# A minibinder against RNA 2',3'-cyclic phosphodiesterase

The binder covers a surface of strands, loops and a short stretch of helix on RNA 2',3'-cyclic phosphodiesterase from a Marinimicrobia bacterium. Aromatic rings and prolines lie there among charged side chains, several of them arginines.

Target sequence: MAESLLRTFISVSLPKEIVNIKKMLQSTIDSKGAEIKWVRDGNMHLSLKFIGHTPEASVDDLNTTLKSITEEFSTISLSLVGSGCFPRPERARTLWVGIAGELDKLDDFVVAINAHLDPLGFPIQERKFIPHVTLARIKYPQKHTPDVTQFLNTTFAELPMKISRINLMSSQLFSKGAVYTILGTHFLVSKA

Starting binder, 94 residues with three helices: SEERRRRFRAFMERYRALAGEFLRLRDEIRRNRDFSPESMFRLFYAFRKLMNHLNDSLEDIYLVYPEDYSDIEKLIERLAREFEKELYDFLRNN

Modelled complex:
């Protein structure tokens, strides 16, 4: 019997203060004549892995596996630092805030997630993991290409964040944007 | 532009391999009427590898400085929709 497929990903929640950073950075861009799709305040996150199409029956196995992984990792200390874009300022498609801190430990954690999910049928992501928080997307062609120079040159005080837990999320795309649902939450080990 | 053509050829070569594997498994399952968990695992695994390649290739396009990358973006989006439809049609009919 065919069943509906979820679209899932693994995420880390952000400190509430990210909203202030987004509002400040958003004010640096004159969007008159440009269409920029800003991520809703509640939808901003750090994505660790996009899983994709997921049968509802697989959710329990995913959660069990994620729990086992988080039990082997202590909390990860990071900070939200700086602004950037992909691919290039002259025709940016993604505007983001960067991540610094215990990046090697974060990489090890993401590698472990990929390795444990592969036997469940969720292939290892071959593209290098580049941690970032997406603030906006820009689709082309545009009548006027947005000038992102000030966005890229604006600084803000580093905002500490800690990965103490991860969420298995599903997303549903509606005409007015994505809606996220938490399918499970898994806690990393507190440092002694 | 020579780097762009190289990247597009590499994209197409891997795409053909991944798409071919997904379609071969789908046809094998349908032909043999083998909807076992093992067969469905292989089909979903192949599908996800294909989708990962399509999604990752959009990032590679953003890193390249192409004249017509909007056309390649549209191609990749169309391929993703077509294979998503192939999967849903297969699941609905079986």
């Amino acid at each position: 019997m065919a069943e509906s497929l979820l679209r899932t990903f693994i995420s880390v929640s952000l400190p509430k203060e990210i909203v202030n950073i987004k509002k400040m950075l958003q004010s640096t861009i004159d969007s008159k004549g440009a269409e920029i799709k800003w991520v809703r305040d509640g939808n901003m996150h750090l994505s660790l892995k996009f899983i994709g199409h997921t049968p509802e029956a697989s959710v329990d196995d995913l959660n069990t596996t994620l729990k086992s992984i988080t039990e082997e990792f202590s909390t990860i200390s990071l900070s939200l630092v700086g602004s950037g874009c992909f691919p290039r300022p002259e025709r940016a498609r993604t505007l983001w805030v960067g991540i610094a801190g215990e990046l090697d430990k974060l990489d090890d954690f993401v590698v472990a997630i990929n390795a444990h999910l592969d036997p469940l049928g969720f292939p290892i992501q071959e593209r290098k993991f580049i941690p970032h928080v997406t603030l906006a997307r820009i689709k082309y062609p545009q009548k006027h290409t947005p000038d992102v120079t000030q966005f890229l040159n604006t600084t803000f005080a580093e905002l500490p964040m800690k990965i103490s837990r991860i969420n298995l999320m599903s997303s549903q795309l509606f005409s007015k944007g994505a809606v996220y649902t938490i399918l499970g939450t898994h806690f990393l080990v507190s440092k002694a | 532009s020579e780097e762009r053509r190289r990247r597009f050829r590499a994209f197409m070569e891997r795409y053909r391999a991944l798409a071919g594997e997904f379609l071969r498994l789908r046809d094998e399952i349908r032909r043999n009427r083998d909807f076992s968990p093992e067969s469905m695992f292989r089909l979903f695994y192949a599908f996800r590898k294909l989708m990962n390649h399509l999604n990752d290739s959009l990032e590679d396009i953003y890193l390249v400085y192409p004249e017509d990358y909007s056309d390649i973006e549209k191609l990749i989006e169309r391929l993703a929709r077509e294979f998503e439809k192939e999967l849903y049609d297969f699941l609905r009919n079986n």

Nothing is measured in a lab here; both the structures and the effects are computed predictions. Each design makes substitutions in the best binder so far, called the working design.

## Design 1

Isoleucine goes in place of Glu59 on helix 2, and glutamine in place of loop residue Tyr69. Glu59 grazes target Phe86 and Arg127; Tyr69 hydrogen-bonds to target Arg91 and rests against Arg93.

For this variant, predicted affinity holds steady, and the working design stays. Ile59 packs against target Arg127 and binder Pro66 meets target Arg88, perhaps offsetting the lost tyrosine contacts.

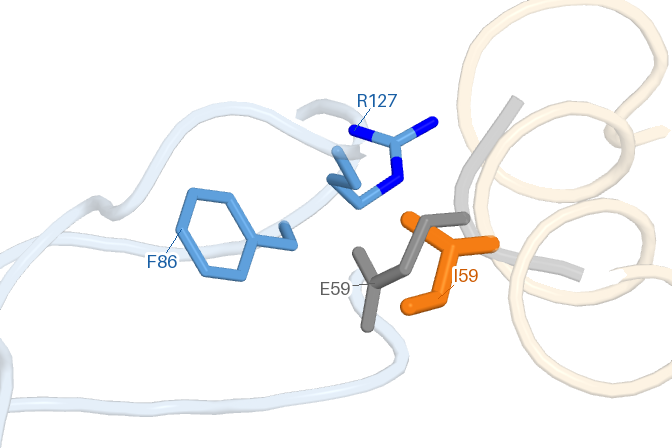
Isoleucine (orange) in place of Glu59 (gray), with target Phe86 and Arg127 (blue). Only one of the repeated predictions is pictured each time, with dashes for its possible hydrogen bonds; a bond that most other predictions lack is treated as absent in the text.

## Design 2

Serine goes in place of Asp56 on helix 2, and aspartate in place of Glu77 on helix 3. Asp56 hydrogen-bonds to target Gln125; Glu77 forms a salt bridge with target Lys139.

The predicted effect on binding is unfavorable, and neither is kept. Ser56 trades its bond for a backbone hydrogen bond with target Arg127, while Asp77 has no steady partner. Both side chains may be too short for the original contacts.

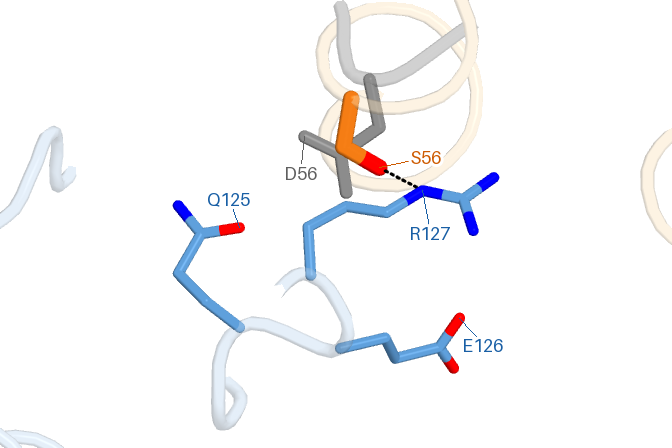
Serine in place of Asp56, with target Gln125, Glu126 and Arg127.

## Design 3

Histidine goes in place of Glu59, glycine in place of Asp60, and isoleucine in place of Tyr69. Asp60, on helix 2, pairs with target Arg127, which Glu59 only brushes; Tyr69 lies against target Arg91 and Arg93.

This sequence is predicted to bind with about unchanged tightness and is set aside. The salt bridge and tyrosine packing disappear, but His59 and binder Leu63 settle against target Phe86, possibly compensating.

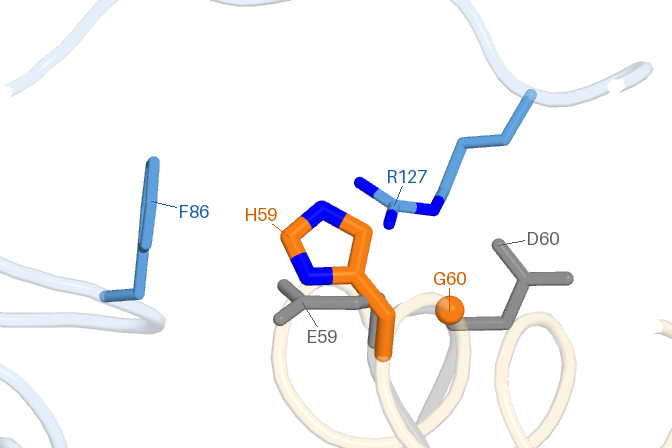
Histidine in place of Glu59 and glycine in place of Asp60, with target Phe86 and Arg127.

## Design 4

Glutamine goes in place of Arg48 on helix 2. The arginine hydrogen-bonds to the target backbone at His53 and Gly121 and lies against Phe122 and Pro123.

Predicted affinity improves, making this the working design. Gln48 keeps the bond to target His53, while binder Phe44 shifts from target Leu5 to Gly121 and Phe122. A smaller, neutral side chain may let this part of the helix seat better.

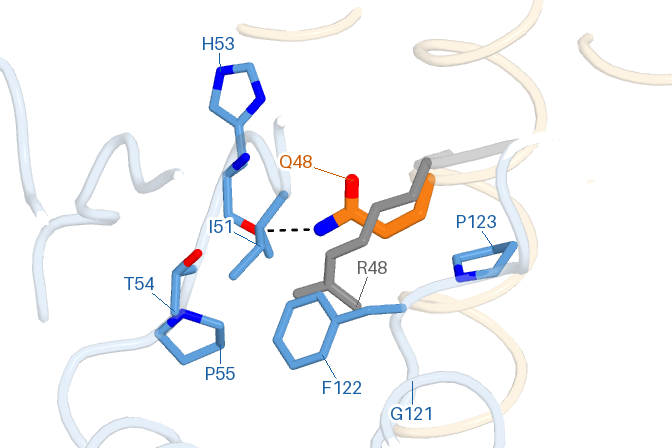
Glutamine in place of Arg48, with target His53, Gly121, Phe122 and Pro123.

## Design 5

Helix 2 takes glutamine in place of Asn52 and glutamate in place of Leu63. Asn52 skims target Pro123 through Gln125; Leu63 rests on target Pro87.

The computed effect is favorable, and both carry forward. Gln52 hydrogen-bonds to the target backbone at Pro123 and Ile124. Glu63 lies against target Phe86 and pairs with Arg127, while binder Lys49 gains a salt bridge to target Glu126. Longer reach and complementary charge are plausible reasons, though neither substitution is tested alone.

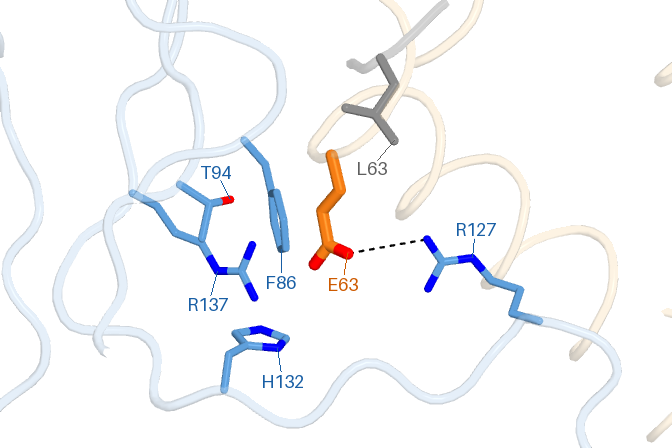
Glutamate in place of Leu63, with target Phe86 and Arg127 and the old binder laid onto the new pose.

## Design 6

Asparagine goes in place of Asp56, aspartate in place of loop residue Pro66, and tyrosine in place of Leu87 on helix 3. Asp56 bonds to target Gln125, Pro66 brushes target Arg88, Arg91 and Arg93, and Leu87 grazes target Leu5.

This sequence is predicted to bind more tightly and becomes the working design. Asn56 preserves the hydrogen bond, Asp66 forms a salt bridge with target Arg88, and Tyr87 packs against target Leu5. Together these seem to outweigh the loss of backbone hydrogen bonds with target Arg93.

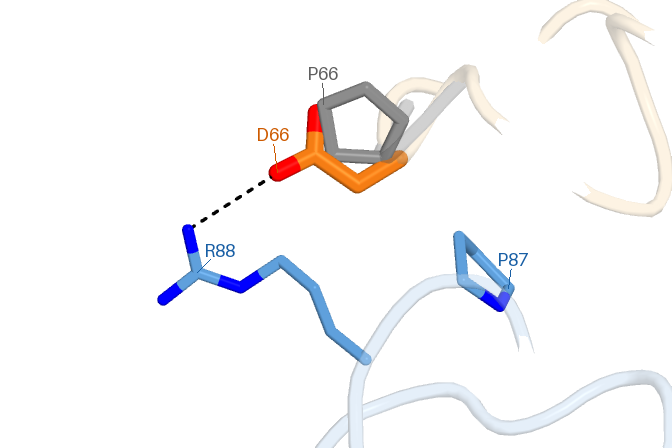
Aspartate in place of Pro66, with target Pro87 and Arg88.

## Design 7

Helix 2 takes serine in place of Tyr45, glutamine in place of Asn55, and methionine in place of Tyr62. Tyr45 hydrogen-bonds to target Asp118 and covers Gly121 and Pro123; Asn55 touches target Phe50, and Tyr62 target Arg93.

Predicted affinity declines, so the working design stands. Gln55 and Met62 keep their partners, but Ser45 scarcely reaches the target, making the missing ring at 45 the likeliest cause.

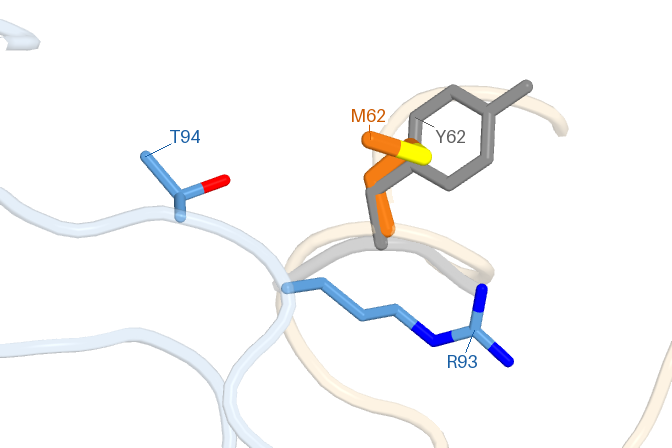
Methionine in place of Tyr62, with target Arg93 and Thr94.

## Design 8

Isoleucine goes in place of Gln52, which bonds to the target backbone at Pro123 and Ile124, and leucine in place of Asp60, which pairs with target Arg127.

The modelled effect is strongly unfavorable, and both are dropped. Neither hydrocarbon side chain can make those polar contacts, and binder Lys49 loses its salt bridge too. Since Design 3 tolerates losing Asp60, position 52 is the likelier cause, although the surrounding sequence differs.

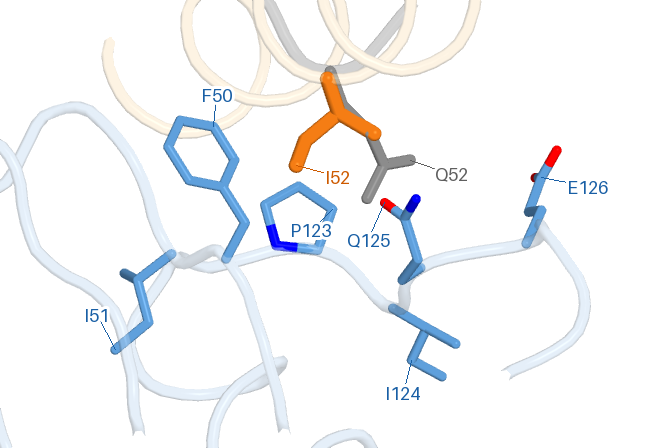
Isoleucine in place of Gln52, with target Pro123, Ile124 and Gln125.

## Design 9

Tyrosine goes in place of Glu63, and asparagine in place of Glu84 on helix 3. Glu63 pairs with target Arg127; Glu84 pairs with target Arg7 and hydrogen-bonds to His53.

This sequence is expected to bind more loosely and is not kept. Tyr63 lies against target Phe86 and Thr94, while Asn84 makes only glancing contact. The new packing probably cannot repay the lost salt bridges.

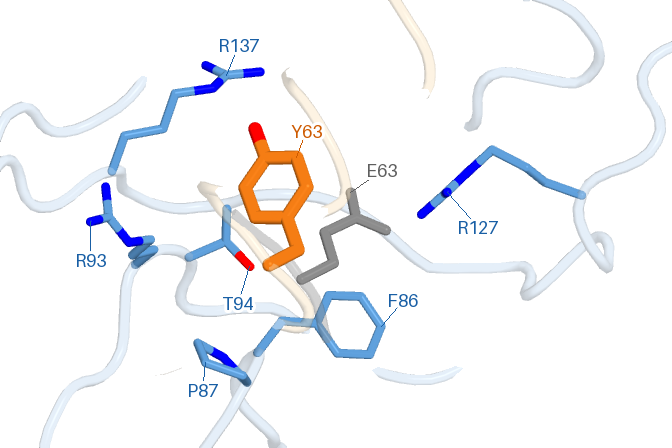
Tyrosine in place of Glu63, with target Phe86, Thr94 and Arg127.

## Design 10

Leucine goes in place of Gln48, which bonds to the backbone of target His53, and isoleucine in place of Asn55, which rests on target Phe50.

Predicted affinity declines sharply, and the working design stays. The binder cannot be placed reliably, so no new contacts explain the result. Leucine's inability to form a side-chain hydrogen bond is one possible cause.

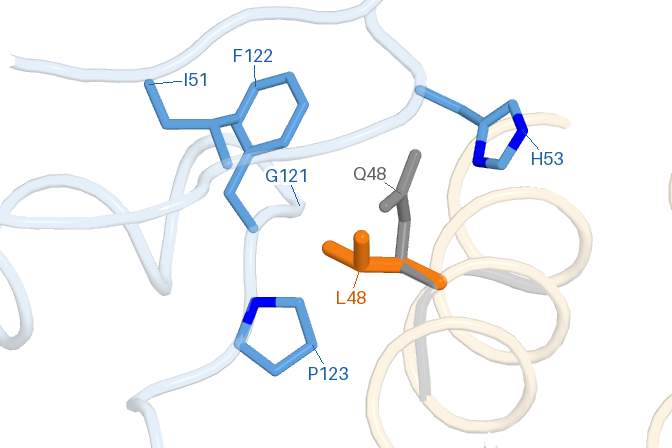
Leucine in place of Gln48, laid onto the earlier design's pose, with target His53, Phe122 and Pro123.

## Design 11

Aspartate goes in place of Ser1, arginine in place of Gln48, and glutamate in place of Lys85. Gln48 bonds to target His53; neither terminal Ser1 nor Lys85 on helix 3 steadily touches the target.

The predicted effect is unfavorable, and none carries forward. Arg48 bonds to the backbone of target Ile51 instead, while the other two still lack partners. Together with Design 4, this suggests that arginine fits here less well than glutamine.

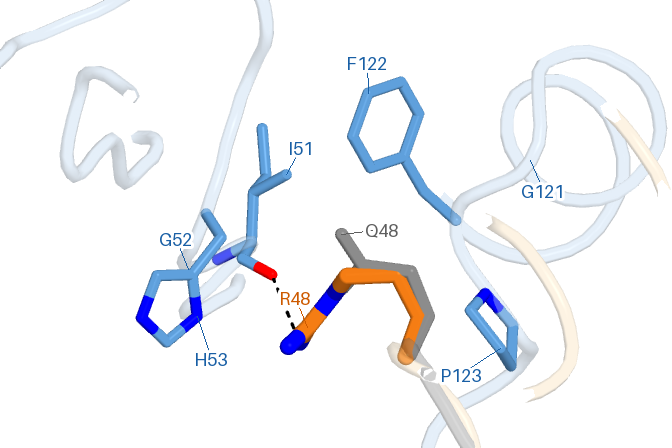
Arginine in place of Gln48, with target Ile51, His53 and Pro123.

## Design 12

Alanine goes in place of Arg14 on helix 1, glutamine in place of Asn56, and isoleucine in place of Glu63. The original residues make polar contacts with target Glu126, Gln125 and Arg127, respectively.

This sequence is predicted to bind more loosely and is set aside. Ile63 still meets target Phe86, but those polar contacts vanish, along with binder Lys49's salt bridge. Any of these losses could contribute.

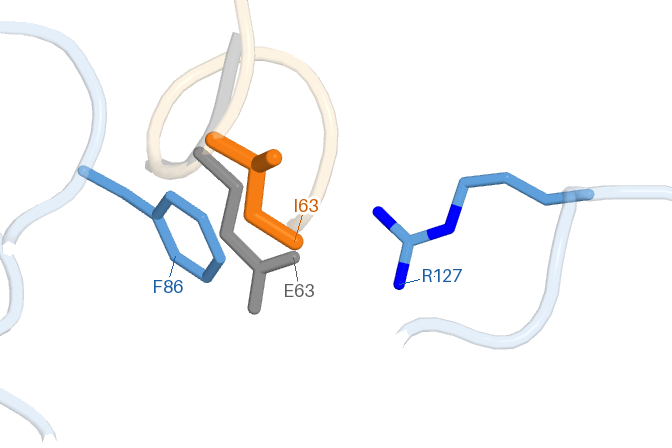
Isoleucine in place of Glu63, with target Phe86 and Arg127.

## Design 13

Isoleucine goes in place of Asn55, lysine in place of Asn56, and leucine in place of Glu63. Their main target partners are Phe50, Gln125 and Arg127, respectively.

Computed affinity declines steeply, and none is kept. Ile55 retains its packing, but Lys56 loses the hydrogen bond and Leu63 the salt bridge. Adding positive charge near target Arg127 while removing an acid probably compounds the cost.

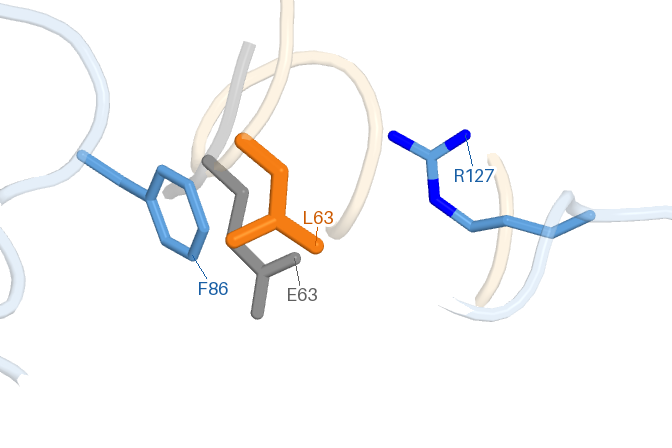
Leucine in place of Glu63, with target Phe86 and Arg127.

## Design 14

Helix 2 takes methionine in place of Phe44 and leucine in place of Tyr62. Phe44 sits against target Pro55, Gly121 and Phe122; Tyr62 lies on target Arg93.

The modelled effect is unfavorable, so the working design stands. Leu62 keeps its partner, but Met44 loses target Phe122, and binder Met51 and Asn55 lose their packing. The aromatic rings may seat the helix better.

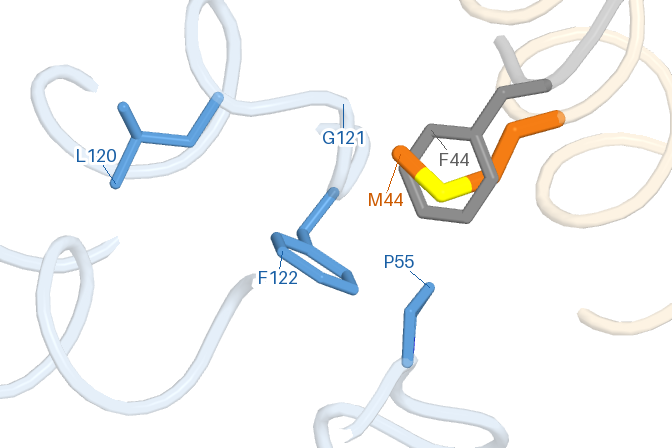
Methionine in place of Phe44, with target Pro55, Gly121 and Phe122.

## Design 15

Histidine goes in place of Tyr88 on helix 3, which brushes target Ala2 and Glu3.

This sequence is predicted to bind about as tightly and is not adopted. His88 merely grazes target Ala2, suggesting that neither ring contributes much.

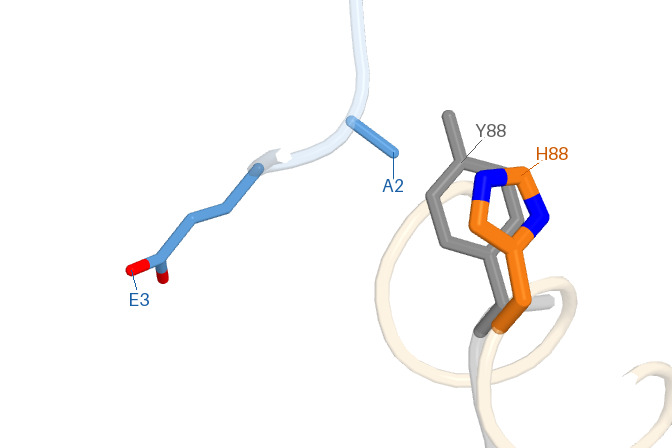
Histidine in place of Tyr88, with target Ala2 and Glu3.

## Design 16

Phenylalanine goes in place of Tyr45, glutamate in place of Asp66, and proline in place of Arg92 on helix 3. Tyr45 hydrogen-bonds to target Asp118, Asp66 pairs with target Arg88, and Arg92 touches target Ala2.

Predicted affinity declines, and the substitutions are dropped. Phe45 keeps the packing without the hydrogen bond, Glu66 keeps the salt bridge, and Pro92 loses contact. The missing hydroxyl or proline's disruption of the helix may outweigh new hydrogen bonds with target Arg88, Arg91 and Arg93.

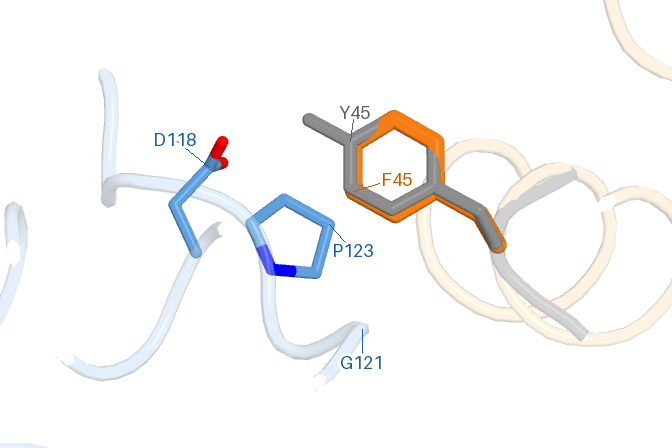
Phenylalanine in place of Tyr45, with target Asp118, Gly121 and Pro123.

## The resulting binder

Design 6 is the best overall, with a confidently modelled interface and far better predicted binding than the start. It carries Gln48, Gln52, Asn56, Glu63, Asp66 and Tyr87.

Final sequence: SEERRRRFRAFMERYRALAGEFLRLRDEIRRNRDFSPESMFRLFYAFQKLMQHLNNSLEDIYEVYDEDYSDIEKLIERLAREFEKEYYDFLRNN

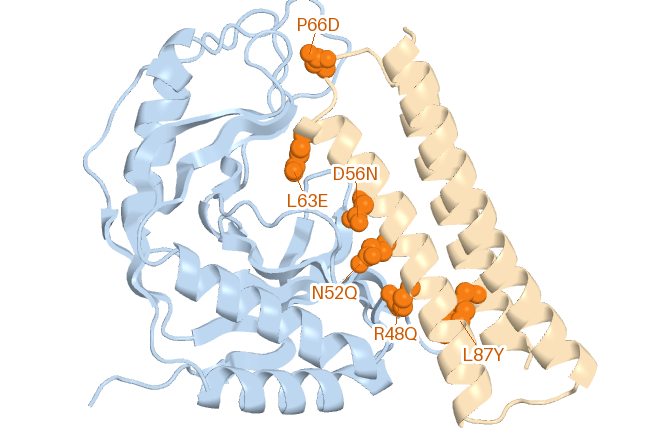
The final complex, with the target pale blue, the binder pale orange and side chains that differ from the start as orange spheres.

## What this target wants

The predictions favor an interface carried mainly by binder helix 2. They prefer aromatic rings at 44 and 45 over the target's Gly121 loop, followed by amides: Gln48 and Gln52 for the target backbone, and Asn56 for target Gln125. Acids at binder positions 63, 66 and 84 complement target Arg127, Arg88 and Arg7, while binder Arg14 and Lys49 pair with target Glu126. Tyrosine at 87 covers target Leu5.

Only the benefit of Gln48 is isolated; the other preferences are inferred from combined substitutions and contacts. Binder positions 59, 69 and 88 appear tolerant. The predictions argue against hydrophobic replacements at 48, 52 and 63, positive charge at 48 or 56, and removal of the rings at 44 and 45.